Designing a minibinder against a DUF2164 family protein

The target is a DUF2164 family protein from Paenibacillaceae.

Target sequence: MNETQGMRDQLHDCFLDIRGVKPSEEQIIIVAEEIPSFIKGLAQQWGWFDTEVREKLYLWLESKYSK

Starting binder sequence: SLGLSKKERRFLEEIMEKERPYLERRRRRQEKKLAEMSPEEAEKLAKKYEERVLSEADKAFDAFRAKKGVKPEELSPEVREEFMRRVREFLYRQ

Structure prediction before any mutation:
Amino acid sequence: MNETQGMRDQLHDCFLDIRGVKPSEEQIIIVAEEIPSFIKGLAQQWGWFDTEVREKLYLWLESKYSK
Amino acid sequence: SLGLSKKERRFLEEIMEKERPYLERRRRRQEKKLAEMSPEEAEKLAKKYEERVLSEADKAFDAFRAKKGVKPEELSPEVREEFMRRVREFLYRQ
């Protein structure tokens, strides 16, 4: 699986869990651009399904989109 | 009680230790949503939630194995099966 697809899968799952609605393609693109570079760096090293990467992404999404 | 080697039990304990905080966070949020729903709606959401978490856990197993430098053939299939069973049990317990 390429890195972009793994990232999209994680965003879709986390966003659905946090917001309760399925994100649109446009929303996924916007969110993907906003992911902090330290998280993207960890994902490049360990993959998007690594537990620590998922934890950090979830917390970031929660802080940004849980309103 | 599963006949896993000492190395396999250690691997299993390590991945559960990493996964547990993530699972706890998701369960707490899910519980808040379920408390606001009818029993019928809650059952449907809980089922989809379970499916998503289990699918992620399966992929996380492979990611963790690779991160530890462990080749697929070094772990019996029972290790993944036990991990997945523990994740499922976690989803249904406090």
């Amino acid at each position: 699986m390429n890195e972009t697809q793994g990232m999209r899968d994680q965003l879709h799952d986390c966003f659905l869990d946090i917001r309760g609605v399925k994100p649109s393609e446009e929303q996924i693109i916007i969110v993907a651009e906003e992911i902090p570079s330290f998280i993207k760096g960890l994902a490049q090293q360990w993959g998007w399904f690594d537990t620590e990467v998922r934890e950090k992404l979830y917390l970031w999404l929660e802080s940004k989109y849980s309103k | 009680s599963l006949g896993l080697s000492k190395k396999e039990r250690r691997f299993l304990e390590e991945i559960m230790e990493k996964e547990r905080p993530y699972l706890e966070r998701r369960r707490r949020r899910q519980e808040k949503k379920l408390a606001e729903m009818s029993p019928e709606e809650a059952e449907k959401l809980a089922k989809k939630y379970e499916e998503r978490v289990l699918s992620e856990a399966d992929k996380a197993f492979d990611a963790f194995r690779a991160k530890k430098g462990v080749k697929p053939e070094e772990l019996s299939p029972e290790v993944r099966e036990e991990f997945m069973r523990r994740v499922r049990e976690f989803l249904y317990r406090q």

Every structure and every change in binding described here is computed rather than measured.

Q: The first trial changes glutamate 19 to leucine in the binder's first helix. How does it compare with the start?

A: It ranks worse. Glu19 forms a hydrogen bond with target Thr51 and a salt bridge with target Arg54. Leucine can form neither and only grazes Thr51, which probably explains the setback. The starting sequence remains the working design.

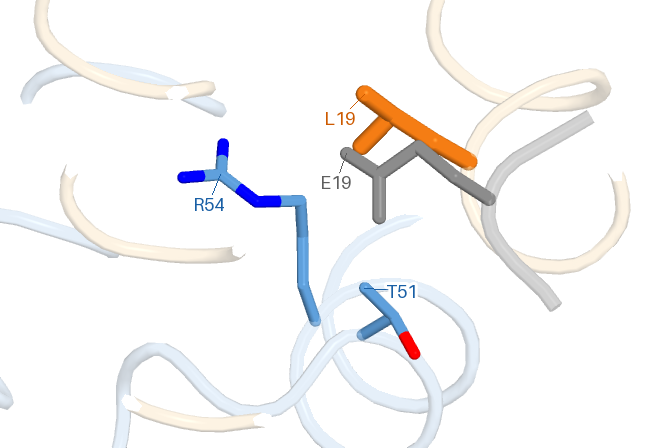
Glutamate 19 to leucine, with the old side chain in gray, the new one in orange, and target Thr51 and Arg54 in blue. Each close-up shows one of several predicted models, with close polar atoms joined by dashes; some don't hold up in repeat predictions, and the text doesn't count them.

Q: What happens on changing arginine 25 to isoleucine, further along that helix?

A: The ranking is essentially unchanged, and arginine stays. Isoleucine gives up the salt bridge to target Glu55 but still lies against that residue and target Tyr58 and Leu59. Covering this patch may matter more than pairing charges with it.

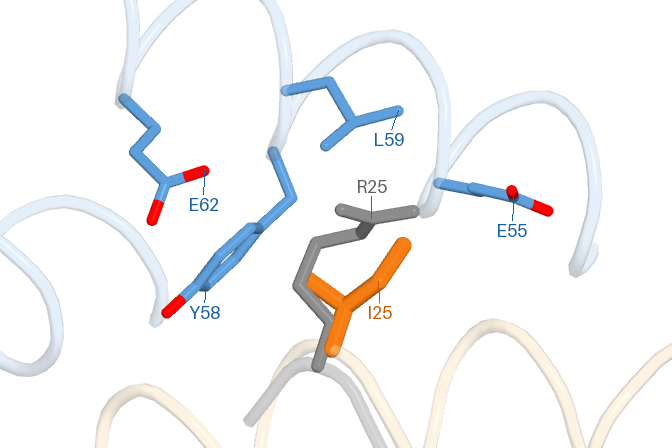
Arginine 25 to isoleucine, beside target Glu55, Tyr58, Leu59 and Glu62.

Q: How does lysine 59 to tyrosine, in the binder's second helix, fare?

A: It is computed to be unfavorable and is set aside. Lys59 rests against target Phe49. The model cannot place the tyrosine reliably, so the contacts offer no firm explanation.

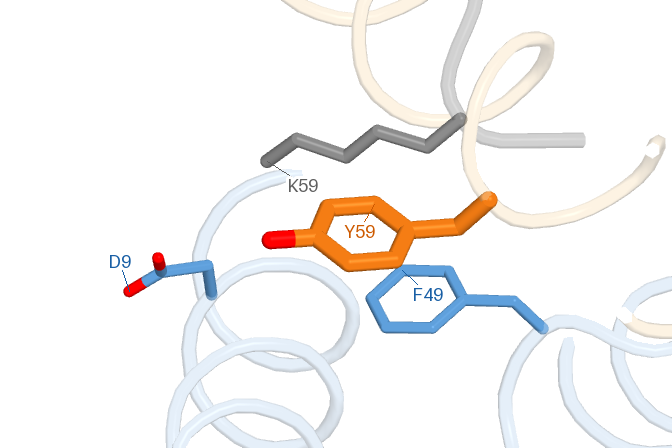
Lysine 59 to tyrosine, with target Asp9 and Phe49.

Q: What is the effect of glutamate 56 to asparagine, also in the second helix?

A: It comes out ahead in the prediction and enters the working design. Glu56 forms a salt bridge with target Arg54 but also sits near the negatively charged target Asp13. Neutral asparagine instead hydrogen-bonds to target Gln10 and Asp13. Relief from repulsion plausibly outweighs the lost bridge.

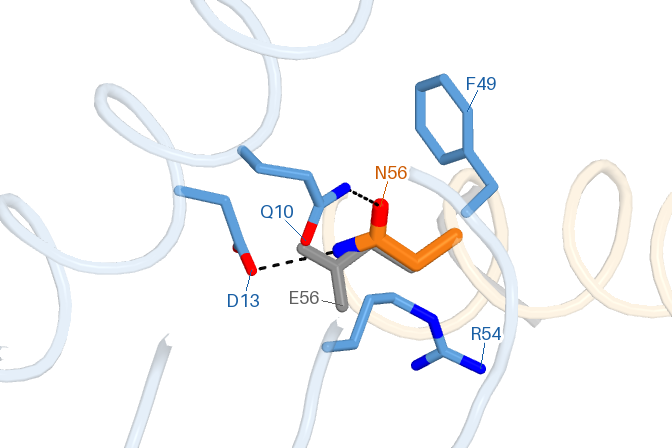
Glutamate 56 to asparagine, among target Gln10, Asp13, Phe49 and Arg54.

Q: This trial combines tyrosine 22 to leucine with arginine 29 to valine, both in the first helix. Where does the pair rank?

A: It ranks better, and both substitutions are carried forward. Leu22 covers target Arg54, Glu55 and Tyr58, as tyrosine does. Val29 keeps contact with target Asp17 and Ile18, loses a salt bridge to target Glu62, and replaces a hydrogen bond to Tyr58 with packing. Binder Arg25 meanwhile switches its bridge from Glu55 to Glu62. Compact nonpolar side chains seem to suit the area around Tyr58, though neither substitution can be credited alone.

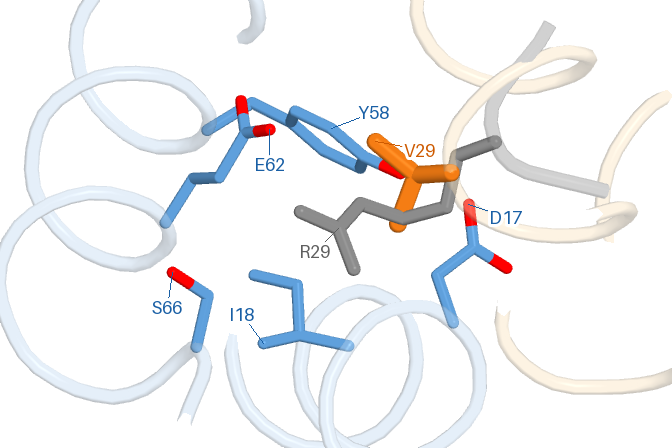
Arginine 29 to valine, with target Asp17, Ile18, Tyr58 and Glu62.

Q: What follows from arginine 26 to tyrosine, between those two positions?

A: The variant ranks far worse and is dropped. Arg26 forms salt bridges with target Asp13 and Asp17 and leans on target Tyr58. Tyrosine retains only the Tyr58 contact. It removes a positive charge close to target Arg54, but that appears to be poor compensation for losing both acidic partners.

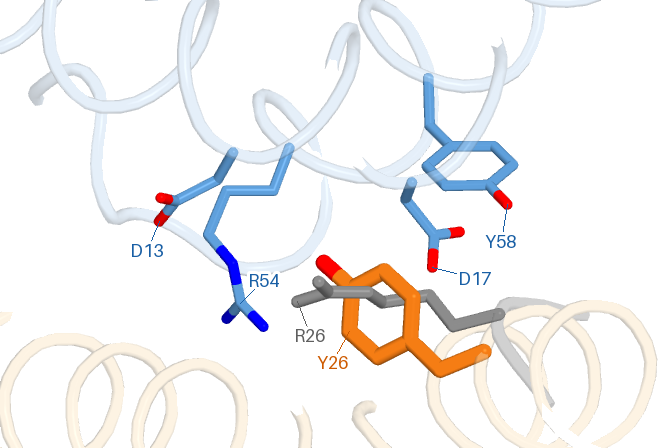
Arginine 26 to tyrosine, with target Asp13, Asp17, Arg54 and Tyr58.

Q: How do leucine 22 to phenylalanine and glutamine 30 to asparagine fare together in the first helix?

A: They come out far behind in the prediction, and neither is kept. Phe22 meets the same target residues as leucine: Arg54, Glu55 and Tyr58. Gln30 skims target Leu16 and Asp17, while the shorter Asn30 skims only Asp17. These small differences do not explain so large a drop, and either substitution could be responsible.

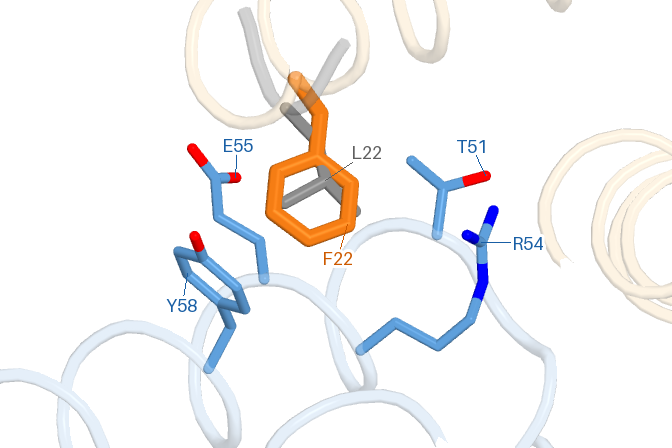
Leucine 22 to phenylalanine, with target Thr51, Arg54, Glu55 and Tyr58.

Q: What does arginine 26 to leucine do?

A: It is computed to be strongly unfavorable, so Arg26 stays. Leucine lies against target Asp17 and Tyr58 but cannot replace the salt bridges to target Asp13 and Asp17. Binder Arg52 also loses its bridge to Asp13. As with tyrosine, the likely problem is an uncharged side chain facing an acidic patch.

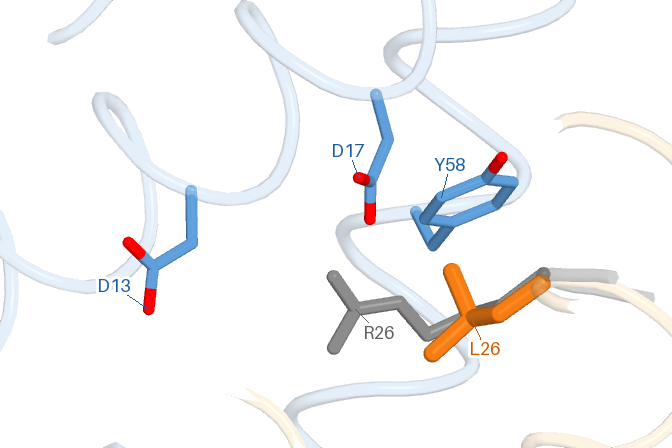
Arginine 26 to leucine, near target Asp13, Asp17 and Tyr58.

Q: In the second helix, what comes of tyrosine 49 to leucine?

A: It is predicted to boost binding and joins the working design. Tyrosine contacts target Asp17, whereas leucine settles against target Leu16, a natural hydrophobic partner. Binder Gln30 now hydrogen-bonds to Asp17. The gain may reflect a better match for both target residues, nonpolar with nonpolar and polar with polar.

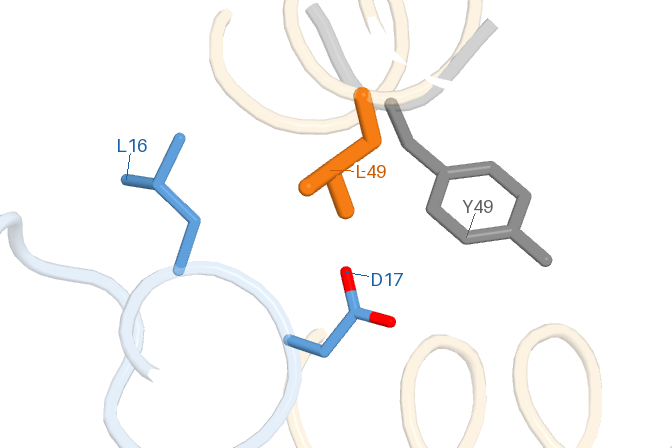
Tyrosine 49 to leucine, beside target Leu16 and Asp17.

Q: How does the design respond to lysine 33 to glutamate, late in the first helix?

A: It ranks far worse, and lysine is retained. Lys33 lies along target loop residues Arg19 and Gly20, while glutamate makes only glancing contact with target Leu16 and Gly20. Binder Leu22 and Arg26 also lose target Tyr58, and binder Arg25 loses its bridge to target Glu62. The charge reversal seems to disturb how the whole helix sits.

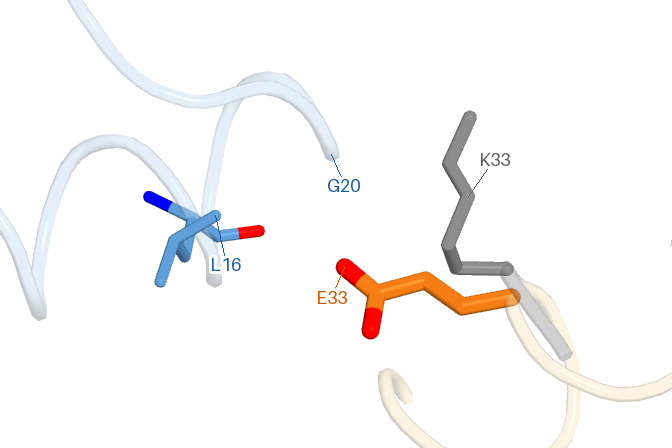
Lysine 33 to glutamate, with the old binder laid onto the new pose, near target Leu16 and Gly20.

Q: What is the result of asparagine 56 to methionine?

A: It comes out about level, and Asn56 stays. Methionine trades the hydrogen bonds to target Gln10 and Asp13 for packing against target Asp9, Gln10, Phe49 and Arg54. Since two very different neutral residues rank alike, the earlier gain here probably owes most to removing glutamate's charge.

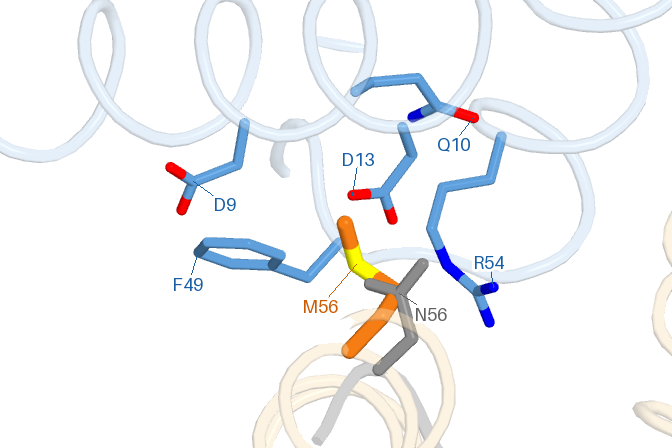
Asparagine 56 to methionine, among target Asp9, Gln10, Asp13, Phe49 and Arg54.

Q: One helical turn away, how does arginine 52 to glutamate fare?

A: It is predicted to diminish binding sharply and is not kept. Arg52 stretches over target His12, Asp13 and Leu16, forming a salt bridge with Asp13. Glutamate contacts only Asp13 and puts a negative charge beside it, presumably turning attraction into repulsion.

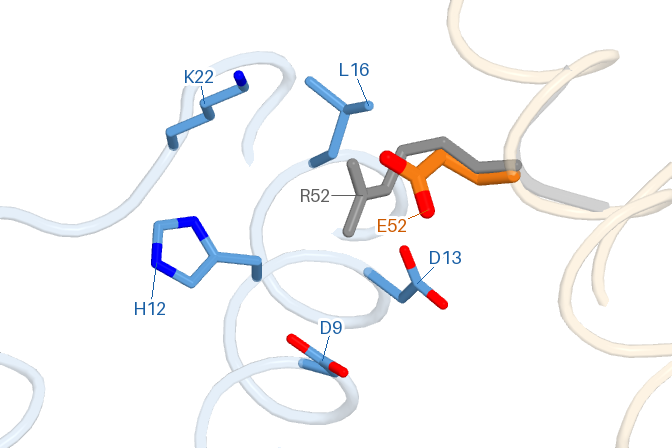
Arginine 52 to glutamate, with target Asp9, His12, Asp13, Leu16 and Lys22.

Q: Where does arginine 26 to lysine rank?

A: It roughly ties with the working design, which keeps arginine. Arg26 here bridges to target Asp17 and touches target Asp13 and Tyr58. Lysine bridges to both aspartates and still reaches Tyr58. Set beside the tyrosine and leucine results, this suggests that positive charge is the essential feature.

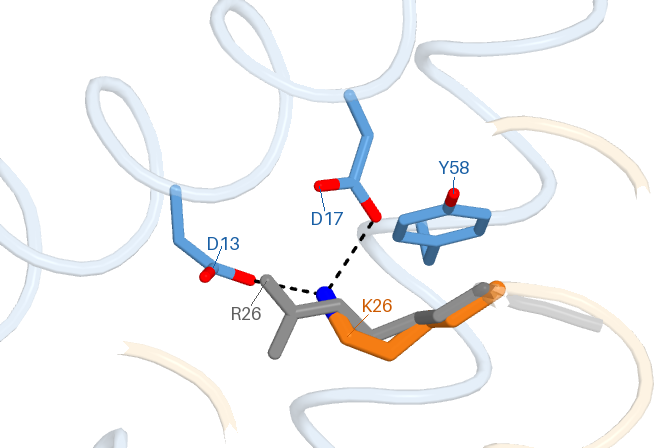
Arginine 26 to lysine, with target Asp13, Asp17 and Tyr58.

Q: What happens with glutamine 30 to arginine, a turn further along the first helix?

A: It comes out far behind in the prediction, so Gln30 remains. Arginine replaces the hydrogen bond to target Asp17 with a salt bridge, while binder Val29 loses contact with that aspartate. The contacts do not readily explain the size of the drop, although crowding beside binder Arg26, already paired with Asp17, is possible.

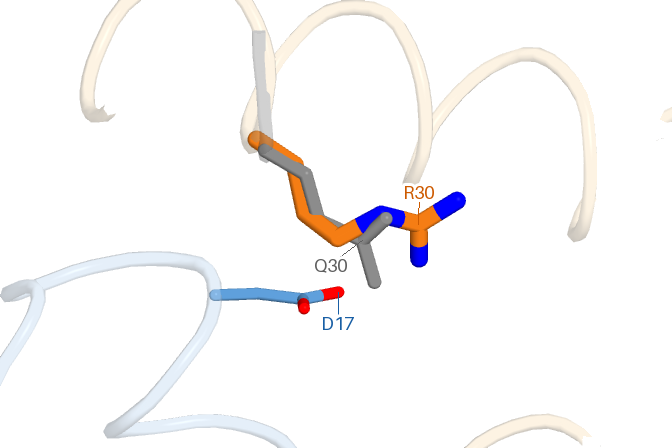
Glutamine 30 to arginine, beside target Asp17.

Q: What is the combined effect of leucine 22 to valine and arginine 26 to tyrosine?

A: The pair is computed to be highly unfavorable and is discarded. The shorter valine hardly reaches target Thr51, Arg54 and Glu55, and loses target Tyr58. Tyr26 hydrogen-bonds to target Asp13 and touches target Asp17, but the salt bridge is gone. Tyrosine alone ranks far worse in an earlier trial, so valine's share is uncertain.

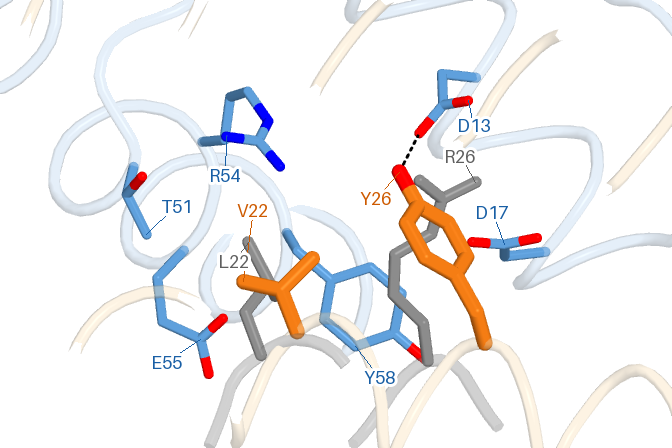
Leucine 22 to valine and arginine 26 to tyrosine, with target Asp13, Asp17, Thr51, Arg54, Glu55 and Tyr58.

Q: How does a trial of valine 29 to arginine with lysine 33 to isoleucine turn out?

A: Predicted binding is about the same, and neither is adopted. Arg29 keeps contact with target Asp17 and Ile18, exchanging target Tyr58 for a salt bridge to target Glu62. Ile33 lies along target Arg19 and Gly20, as lysine does. Position 33 may therefore not need a positive charge, though the two substitutions could offset each other.

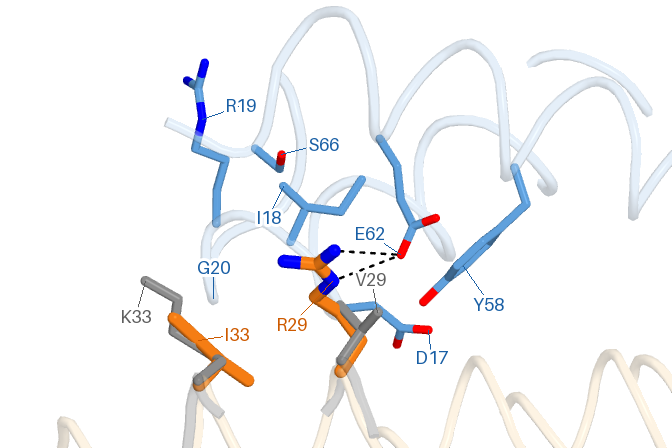
Valine 29 to arginine and lysine 33 to isoleucine, with target Asp17, Ile18, Arg19, Gly20, Tyr58 and Glu62.

Q: What does glutamate 19 to glutamine do?

A: It ranks far worse, leaving Glu19 in place. Glutamine is similar in size and preserves the hydrogen bond to target Thr51, but loses the packing there and the salt bridge to target Arg54. Binder Leu22 and Arg26 also part from target Tyr58. So close a comparison points to the negative charge as the important property.

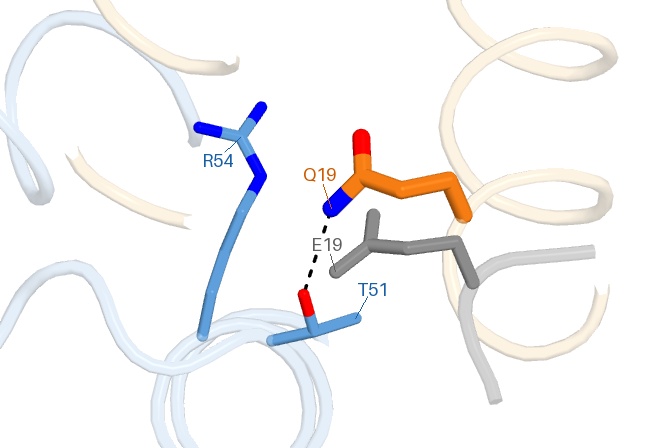
Glutamate 19 to glutamine, with target Thr51 and Arg54.

Q: In the second helix, how does leucine 45 to phenylalanine compare?

A: It is predicted to diminish binding and is left out. Both side chains only brush target Leu16 and Gly20. With the ring present, however, binder Val29, Lys33 and Leu49 lose contact with target Ile18, Gly20 and Leu16, respectively. Added bulk at the rim may unsettle its neighbors.

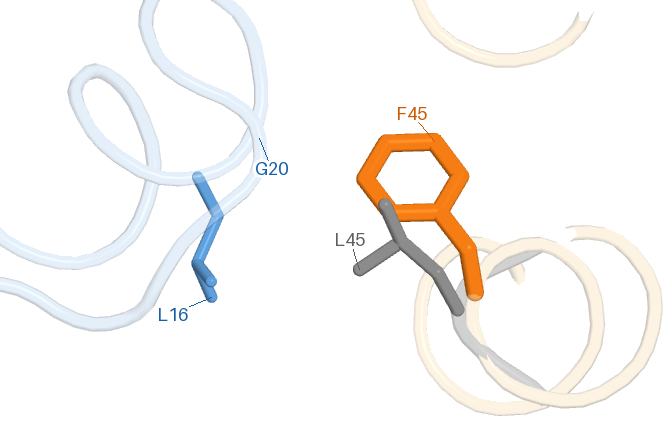
Leucine 45 to phenylalanine, near target Leu16 and Gly20.

Q: What happens when glutamate 19 to leucine is tried on the current working design?

A: It comes out far behind in the prediction and is not kept. Again the hydrogen bond to target Thr51 and the bridge to target Arg54 disappear, and binder Leu22 loses target Glu55 and Tyr58. Every replacement tried here is consistent with a need for the charge pair.

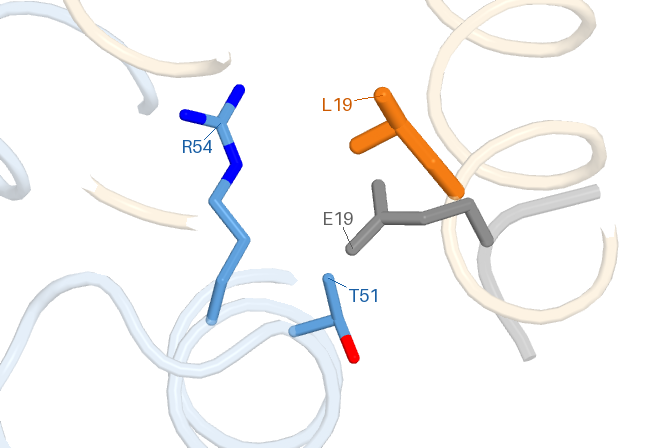
Glutamate 19 to leucine, beside target Thr51 and Arg54.

The best design overall carries tyrosine 22 to leucine, arginine 29 to valine, tyrosine 49 to leucine and glutamate 56 to asparagine. It ranks far better than the start, and its interface is modelled with confidence.

Final binder sequence: SLGLSKKERRFLEEIMEKERPLLERRRRVQEKKLAEMSPEEAEKLAKKLEERVLSNADKAFDAFRAKKGVKPEELSPEVREEFMRRVREFLYRQ

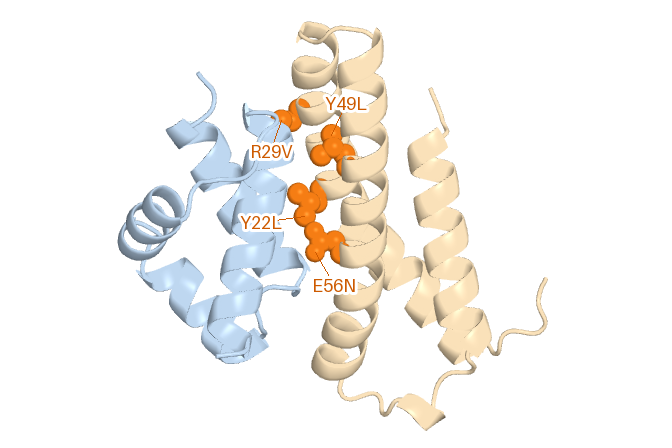
The final complex, with the target in pale blue, the binder in pale orange, and side chains that differ from the start as orange spheres.

Against this target, the predictions favor a binder with well-placed charges: glutamate at 19 facing target Arg54, and arginine or lysine at 26 plus arginine at 52 facing the acidic patch of target Asp13 and Asp17. Beside that patch, they prefer neutral side chains, with asparagine or methionine at 56 and glutamine at 30.

They also favor modest nonpolar residues, namely binder Leu22 and Val29 together around target Tyr58, and binder Leu49 against target Leu16. Binder position 25 accepts arginine or isoleucine, while Lys33 and Lys59 cover the target loops at Arg19 and Phe49, respectively.

The predictions disfavor removing the charge at binder position 19 or 26, placing glutamate at 33, 52 or 56, and introducing phenylalanine at 45 or tyrosine at 59. They also disfavor arginine at 30, even though it adds a salt bridge.